# Tuning a nanobody against a Dyella nuclease domain-containing protein

The target, a nuclease domain-containing protein from Dyella: MKRSTPIARTAMKRSSRPKMTPARKAAAGEDCTLNVAGVCNYNAETVILAHFRWLGDCGGSMKPTDLQAAYGCSECNRWTDSPTPAERNATYESDRNFYALRAMVRTQLRMVAKGIIQVKGVAA

The starting binder, a nanobody: QVQLQESGGGLVQPGGSLRLSCAASGSISSFRLLGWYRQPPGKQREWVATIFKSGVLVYADSVKGRFAISRDNAKNTVYLQMNDLKPEDTAVYYCNADNVFTESWGQGTQVTVSS

The predicted pose of the binder on its target:
């Protein structure tokens, strides 16, 4: 017997998606992982889990996950979204991608250390 | 992990100059960022200068025109030339080397600017 309904993933947004996941709650008190030279304010009180949409184009239909993200202070988060012309001119695009990659790796390592994520077959 | 050791700190009068060195135990050519930070007495550590692997240099506003960061990959050494020193430049200065998977800090060298 064959059923040809229904389409898989509709565009419907999950209404129960937690706004304050454990990964997001754990941002409180973390040091900034972006540490953009000339931008970072080094203020842990402003740190949130910032999601990288330009790095999170992983399959086109998925939104950035908490793994496509980094603990960033308010100034570094502003920089990722809306750098000033002077800030854009101070670095090459490859340097900006380096900052995002470094921040994401370091954030994930902190999540592992805190027990927020656990990956089978990877040393804690 | 590369070990970093700063040297060249000391006591200097206002308007004087110092050159800090940061010797690495291994190659610095692969690090994306090399930089200097400082911690003034009773204050939090603050950023001073960064040199990118690309050769781009970035400075804190408080030191622009007075400080110059450079590196010598053959000697695995990072430098901070500090000119026209002011009392507010008094701090412990730290060298930092950074890439995606590793970050190294030196133990610091004291710079004191006092008449």
């Amino acid at each position: 017997m064959k059923r040809s309904t229904p389409i898989a993933r509709t565009a419907m947004k999950r209404s129960s998606r937690p706004k304050m996941t454990p990964a997001r709650k754990a941002a409180a008190g973390e040091d900034c992982t972006l540490n953009v030279a000339g931008v970072c304010n080094y203020n842990a009180e402003t740190v949130i889990l910032a999601h990288f949409r330009w790095l999170g184009d992983c399959g086109g239909s998925m939104k950035p996950t908490d793994l496509q993200a980094a603990y960033g202070c308010s100034e570094c988060n502003r920089w990722t979204d809306s750098p000033t012309p002077a800030e854009r001119n101070a670095t090459y695009e490859s340097d900006r991608n380096f900052y995002a990659l470094r921040a994401m790796v370091r954030t994930q390592l902190r999540m592992v250390a805190k027990g927020i994520i656990q990956v089978k077959g990877v040393a804690a | 992990q590369v070990q970093l050791q700063e040297s060249g700190g000391g006591l200097v009068q206002p308007g004087g100059s110092l050159r800090l060195s940061c010797a690495a135990s291994g190659s610095i050519s692969s690090f994306r960022l090399l930089g200097w930070y400082r911690q003034p007495p009773g204050k939090q550590r603050e950023w001073v200068a960064t040199i990118f692997k690309s050769g781009v240099l970035v400075y804190a506003d408080s030191v622009k025109g007075r400080f110059a960061i450079s590196r010598d990959n053959a000697k695995n050494t990072v430098y901070l030339q500090m000119n026209d020193l002011k009392p507010e430049d008094t701090a412990v200065y730290y060298c930092n080397a950074d890439n995606v998977f590793t970050e190294s800090w030196g133990q610091g060298t004291q710079v004191t600017v006092s008449s």

The target's site combines helical residues (N89, A90, D95, F98, Y99, R102, V105, R106, L109) with loop residues (N35, A37, G38, Y42, T91, Y92). Numbering is sequential along each chain, with no antibody scheme. Every structure and binding outcome here is computed, not measured.

Each trial modifies, and is compared with, the best design so far. Replacements are always in the binder.

## Trial 1

Q: Binder F52, in CDR2, rests on target T91, D95 and Y99. Binder D98, in CDR3, forms salt bridges with target R102 and R106. What do F52D and D98Q do?

A: Computed binding goes down sharply, and no reliable pose emerges. Losing ring packing and charge pairing probably hurts, though their shares cannot be separated.

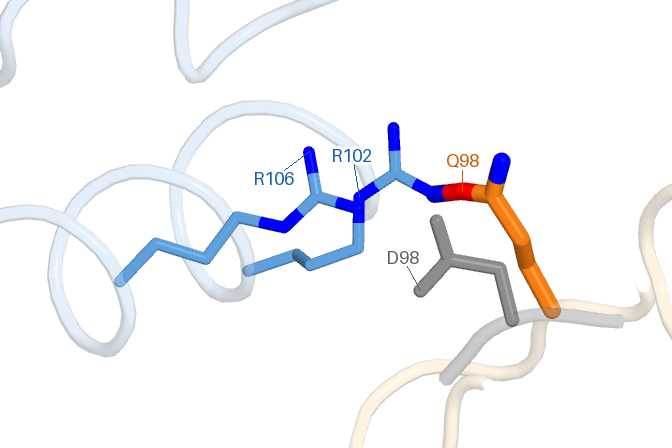
D98Q near target R102 and R106, with the old side chain gray, the new orange and target residues blue. Each close-up shows one of several predicted models, with close polar atoms joined by dashes; the text counts only contacts that most of the models share.

## Trial 2

Q: Binder S54 (CDR2) touches target Y92, while binder V100 (CDR3) meets target F98, L101 and V105. How do S54A and V100I fare?

A: They come out behind in the prediction. A54 makes no lasting contact, I100 misses target V105, and binder F52 leaves target T91. Thinner packing may explain the drop.

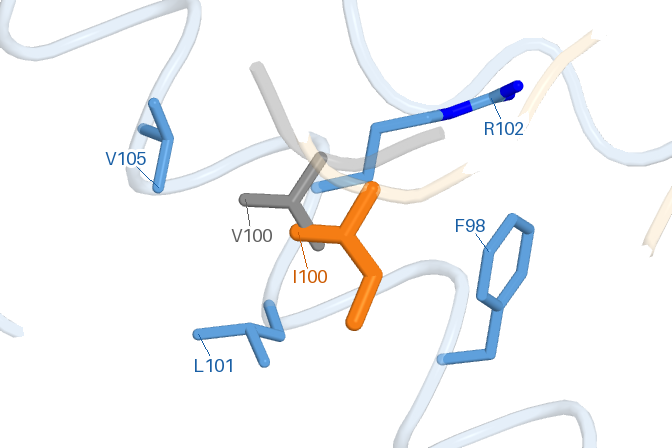
V100I with target F98, L101, R102 and V105.

## Trial 3

Q: Binder F101, in CDR3, lies against target V105. What about F101L?

A: It is computed to be favorable and is kept. The leucine only grazes target V105 and L109, but binder V100 gains packing on target R102 and a backbone hydrogen bond to target R106. Some other contacts vanish, including binder E103's salt bridge. The smaller side chain may let CDR3 settle better.

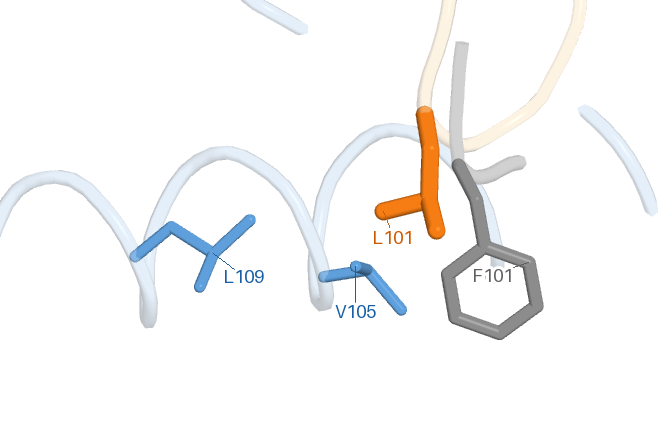
F101L with target V105 and L109.

## Trial 4

Q: Binder V100 sits among target F98, L101, R102 and V105, and binder T102 brushes target R106. What follows from V100R and T102Q?

A: The pair falls far behind, with no dependable predicted pose. An arginine plausibly suits this greasy patch flanked by positive charges poorly, but it is not tested alone.

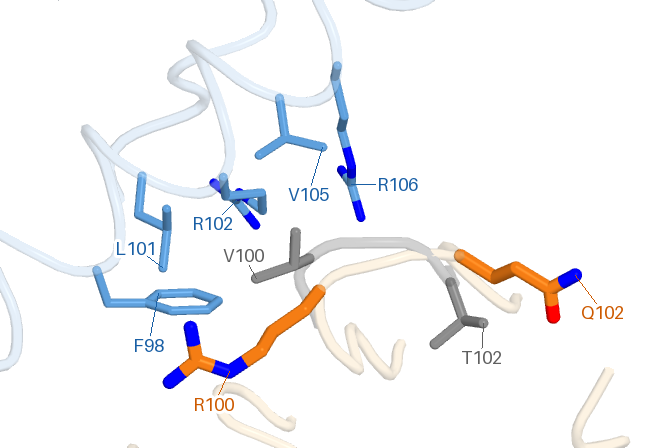
V100R and T102Q laid onto the earlier design's pose, with target F98, L101, R102, V105 and R106.

## Trial 5

Q: Binder S54 touches target Y92 and now hydrogen-bonds to target D95. The backbone of binder N99 (CDR3) bonds to target R106. How do S54Y and N99W compare?

A: Computed binding goes down. Y54 still touches target Y92 and W99 reaches target F98, but both hydrogen bonds disappear. The added bulk apparently cannot compensate.

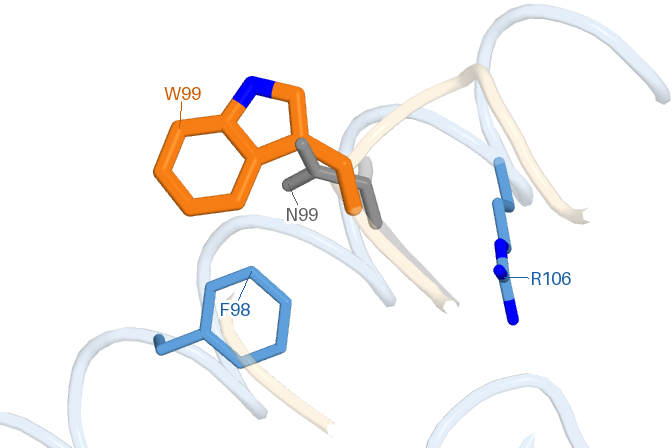
N99W with target F98 and R106.

## Trial 6

Q: Binder F31, in CDR1, has no stable target contact, and binder N99 bonds to target R106. What happens with F31I and N99G?

A: The prediction is about level, so neither is kept. I31 also lacks steady contact, and G99 preserves the bond, which uses the backbone.

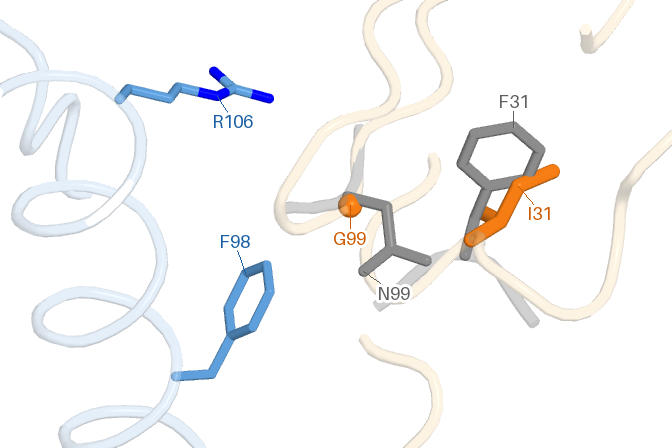
N99G and F31I with target F98 and R106.

## Trial 7

Q: Binder F52 covers target T91, D95 and Y99, and binder V100 holds the patch around target F98. What do F52V and V100I bring?

A: The pair is computed to be strongly unfavorable. V52 scarcely reaches the target, and binder S54 loses its contacts. I100 retains its packing but loses the backbone bond to target R106. Valine may be too short to replace the ring.

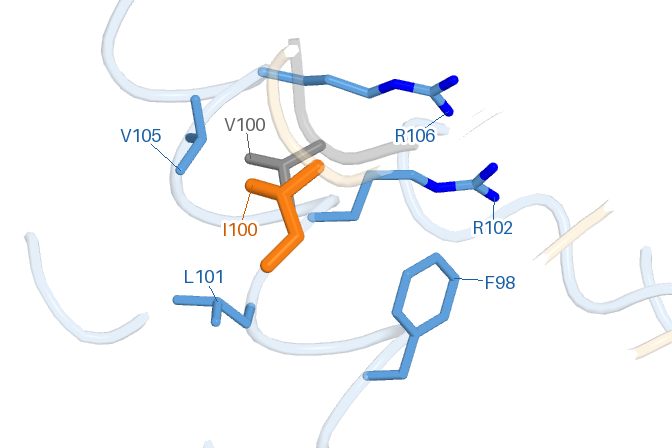
V100I with target F98, L101, R102, V105 and R106.

## Trial 8

Q: Binder R32, in CDR1, leans on target F98, and binder F52 on target T91, D95 and Y99. How do R32F and F52Y fare?

A: They come out ahead in the prediction, and both carry forward. F32 sits against target F98, while Y52 retains the ring's contacts and adds a hydrogen bond to target Y99. Aromatic packing and the new hydroxyl could each contribute.

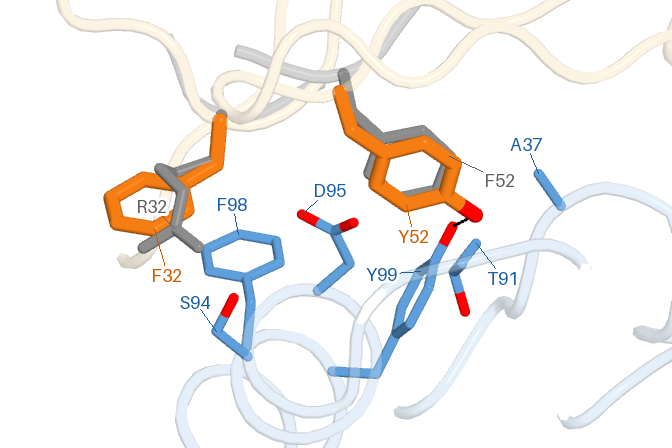
F52Y and R32F with target A37, T91, S94, D95, F98 and Y99.

## Trial 9

Q: Binder V56, in CDR2, touches target T91 and Y92, and binder N99 bonds to target R106. What about V56L and N99H?

A: Computed binding hardly moves, and neither is adopted. Both new residues reproduce the old contacts, so their extra size seems to add little.

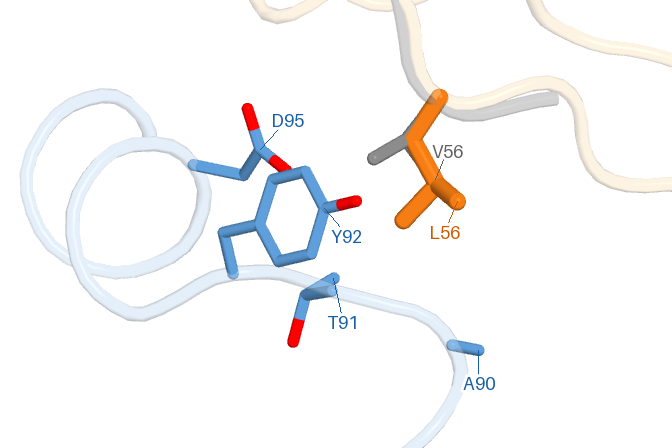
V56L with target A90, T91, Y92 and D95.

## Trial 10

Q: Binder L33 (CDR1) rests on target F98 and Y99, and binder V100 on target F98, L101 and V105. What do L33M and V100I do?

A: The prediction is essentially unchanged, so both are set aside. M33 touches only target Y99, while I100 matches valine's contacts, backbone bond included. Isoleucine appears tolerable here.

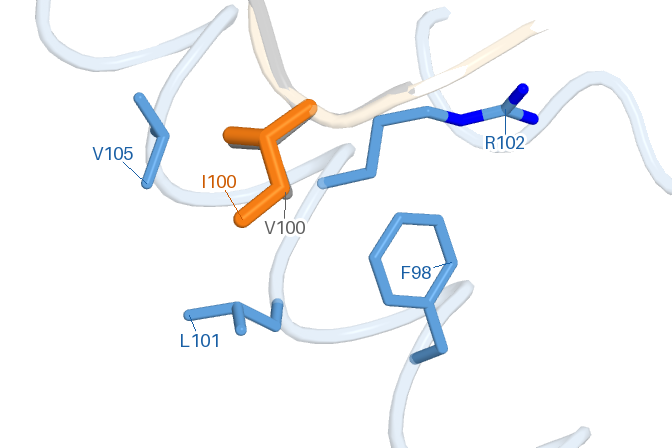
V100I with target F98, L101, R102 and V105.

## Trial 11

Q: Binder S54 engages target Y92 and D95, and binder V56 meets target T91 and Y92. What follows from S54G and V56P?

A: This variant comes out behind in the prediction. G54 only skims its partners, and P56 loses target T91. The missing hydroxyl or an altered loop shape could be responsible.

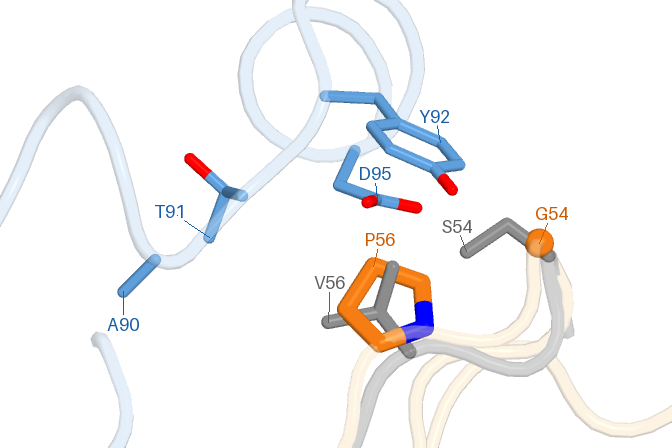
V56P and S54G with target A90, T91, Y92 and D95.

## Trial 12

Q: Binder L33 lies on target F98 and Y99, and binder V56 on target T91 and Y92. How do L33E and V56K compare?

A: Computed binding goes up, and both are kept. E33 hydrogen-bonds to target Y99 and forms a salt bridge with target R102. K56 stretches along target A90, T91 and Y92 and bonds to the backbone of target N89. Binder F32 also gains target Y99 and R102. Each charged group finds a polar partner, which likely helps.

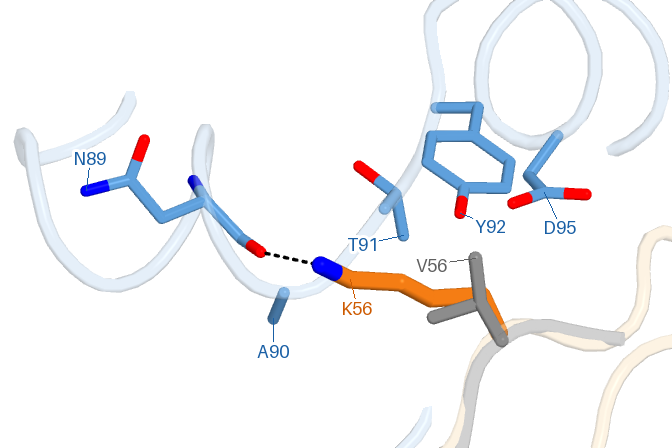
V56K with target N89, A90, T91, Y92 and D95.

## Trial 13

Q: Binder K53 (CDR2) has no persistent target contact, and binder N99 bonds to target R106. What happens with K53R and N99D?

A: The prediction stays about even, and neither is retained. D99 keeps the backbone bond, and R53 reaches target F98 without evident benefit.

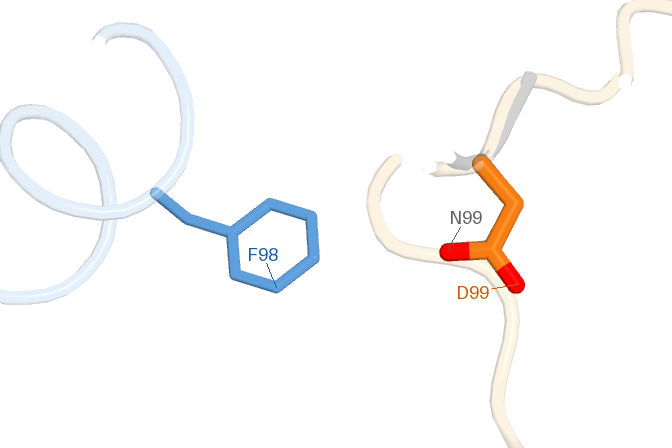
N99D with target F98.

## Trial 14

Q: Binder Y52 hydrogen-bonds to target Y99, and binder S54 to target D95. What do Y52F and S54D bring?

A: Computed binding drops steeply. The pose shifts, F52 moves to target A37, and D54 lies near the negative target D95. Since earlier designs accommodate F52, repulsion is a likely contributor, alongside the lost hydrogen bonds.

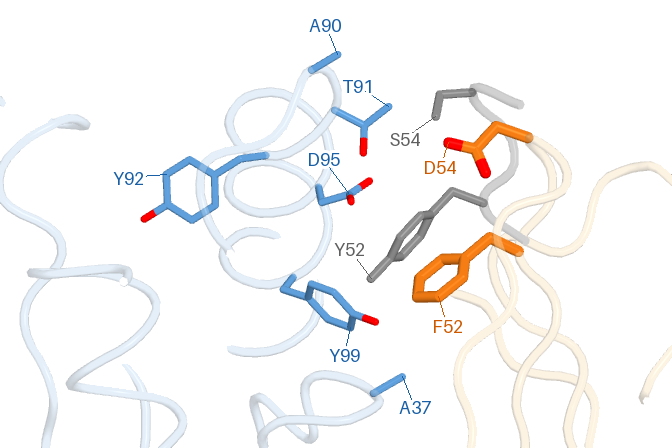
Y52F and S54D with target A37, A90, T91, Y92, D95 and Y99.

## Trial 15

Q: Binder N99 bonds through its backbone to target R106. What does N99D do alone?

A: Computed binding holds roughly steady, so N99 stays. The backbone bond persists, and the added charge forms no salt bridge.

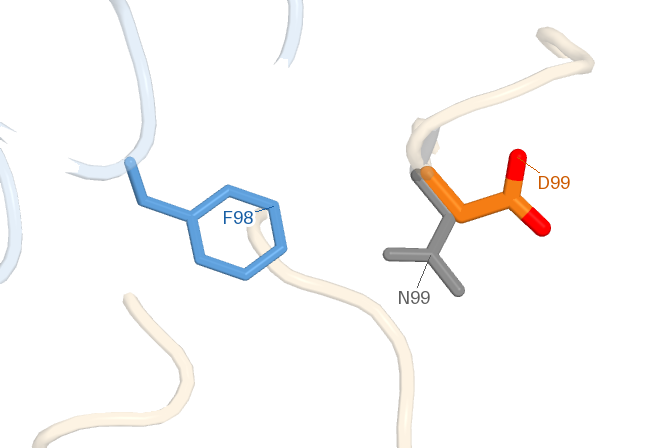
N99D with target F98.

## Trial 16

Q: Binder F32 nestles among target D95, F98, Y99 and R102. What about F32R?

A: It comes out far behind in the prediction, without a trustworthy pose. This lone replacement suggests the ring is now central. The starting design accommodates R32, so its cost probably depends on the surrounding changes.

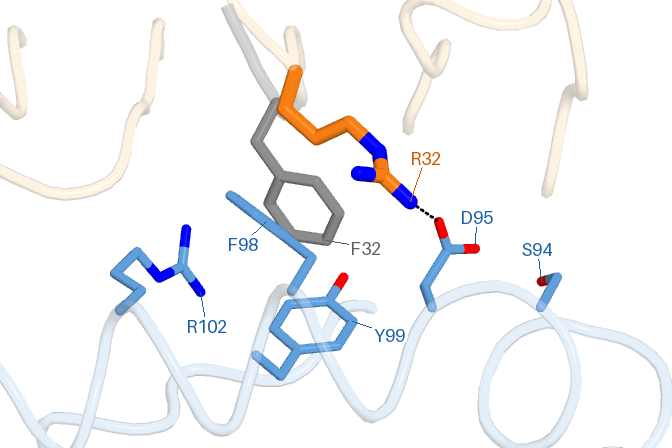
F32R with target S94, D95, F98, Y99 and R102.

## Trial 17

Q: Binder Y52 spans target T91, D95 and Y99, and binder V58 (CDR2) touches target A90. How do Y52S and V58A fare?

A: They are computed to be very unfavorable. S52 has no steady partner, A58 meets target A37 instead, and binder S54 loses its contacts. Binder K56 trades target N89 for a salt bridge with target D95. CDR2 seems to slip without the ring.

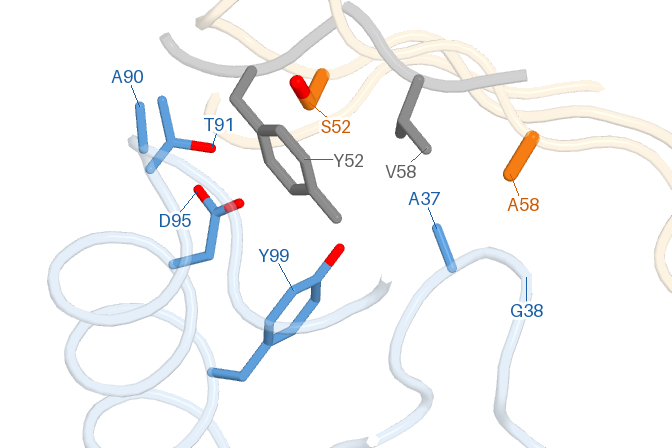
Y52S and V58A with target A37, G38, A90, T91, D95 and Y99.

## What this target wants

The best design overall comes from trial 12 and carries R32F, L33E, F52Y, V56K and F101L. It comes out far ahead of the start in the prediction, with a confidently modelled interface.

Its sequence: QVQLQESGGGLVQPGGSLRLSCAASGSISSFFELGWYRQPPGKQREWVATIYKSGKLVYADSVKGRFAISRDNAKNTVYLQMNDLKPEDTAVYYCNADNVLTESWGQGTQVTVSS

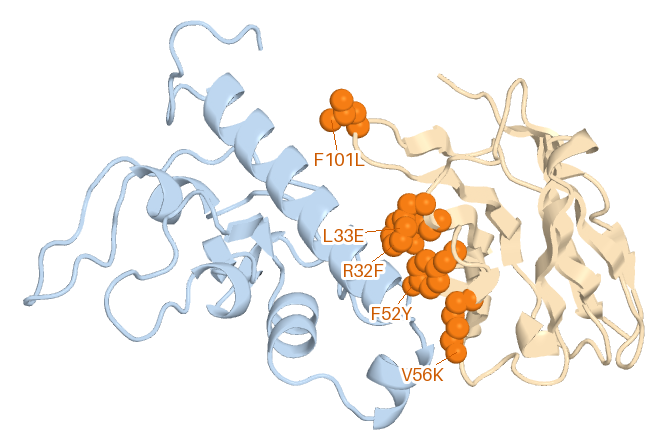
The final complex, target pale blue and binder pale orange, with side chains that differ from the start as orange spheres.

The predictions favor aromatic rings at binder positions 32 and 52, against the target helix bearing D95, F98 and Y99. Around them, they favor matched polar groups: binder E33 and D98 facing the target's arginines, S54 bonding to target D95, and K56 reaching target N89's backbone. Binder position 100 suits a compact hydrophobic residue, and leucine is preferred to phenylalanine at 101. Binder position 99 works through its backbone and accepts several side chains, while framework W47 rests on target A37 and G38.

The predictions argue against arginine at binder position 32 in the final design. Judging from paired replacements only, they also discourage small side chains at 52, losing serine at 54 (especially to an acid), removing the charge at 98, tryptophan at 99 and arginine at 100.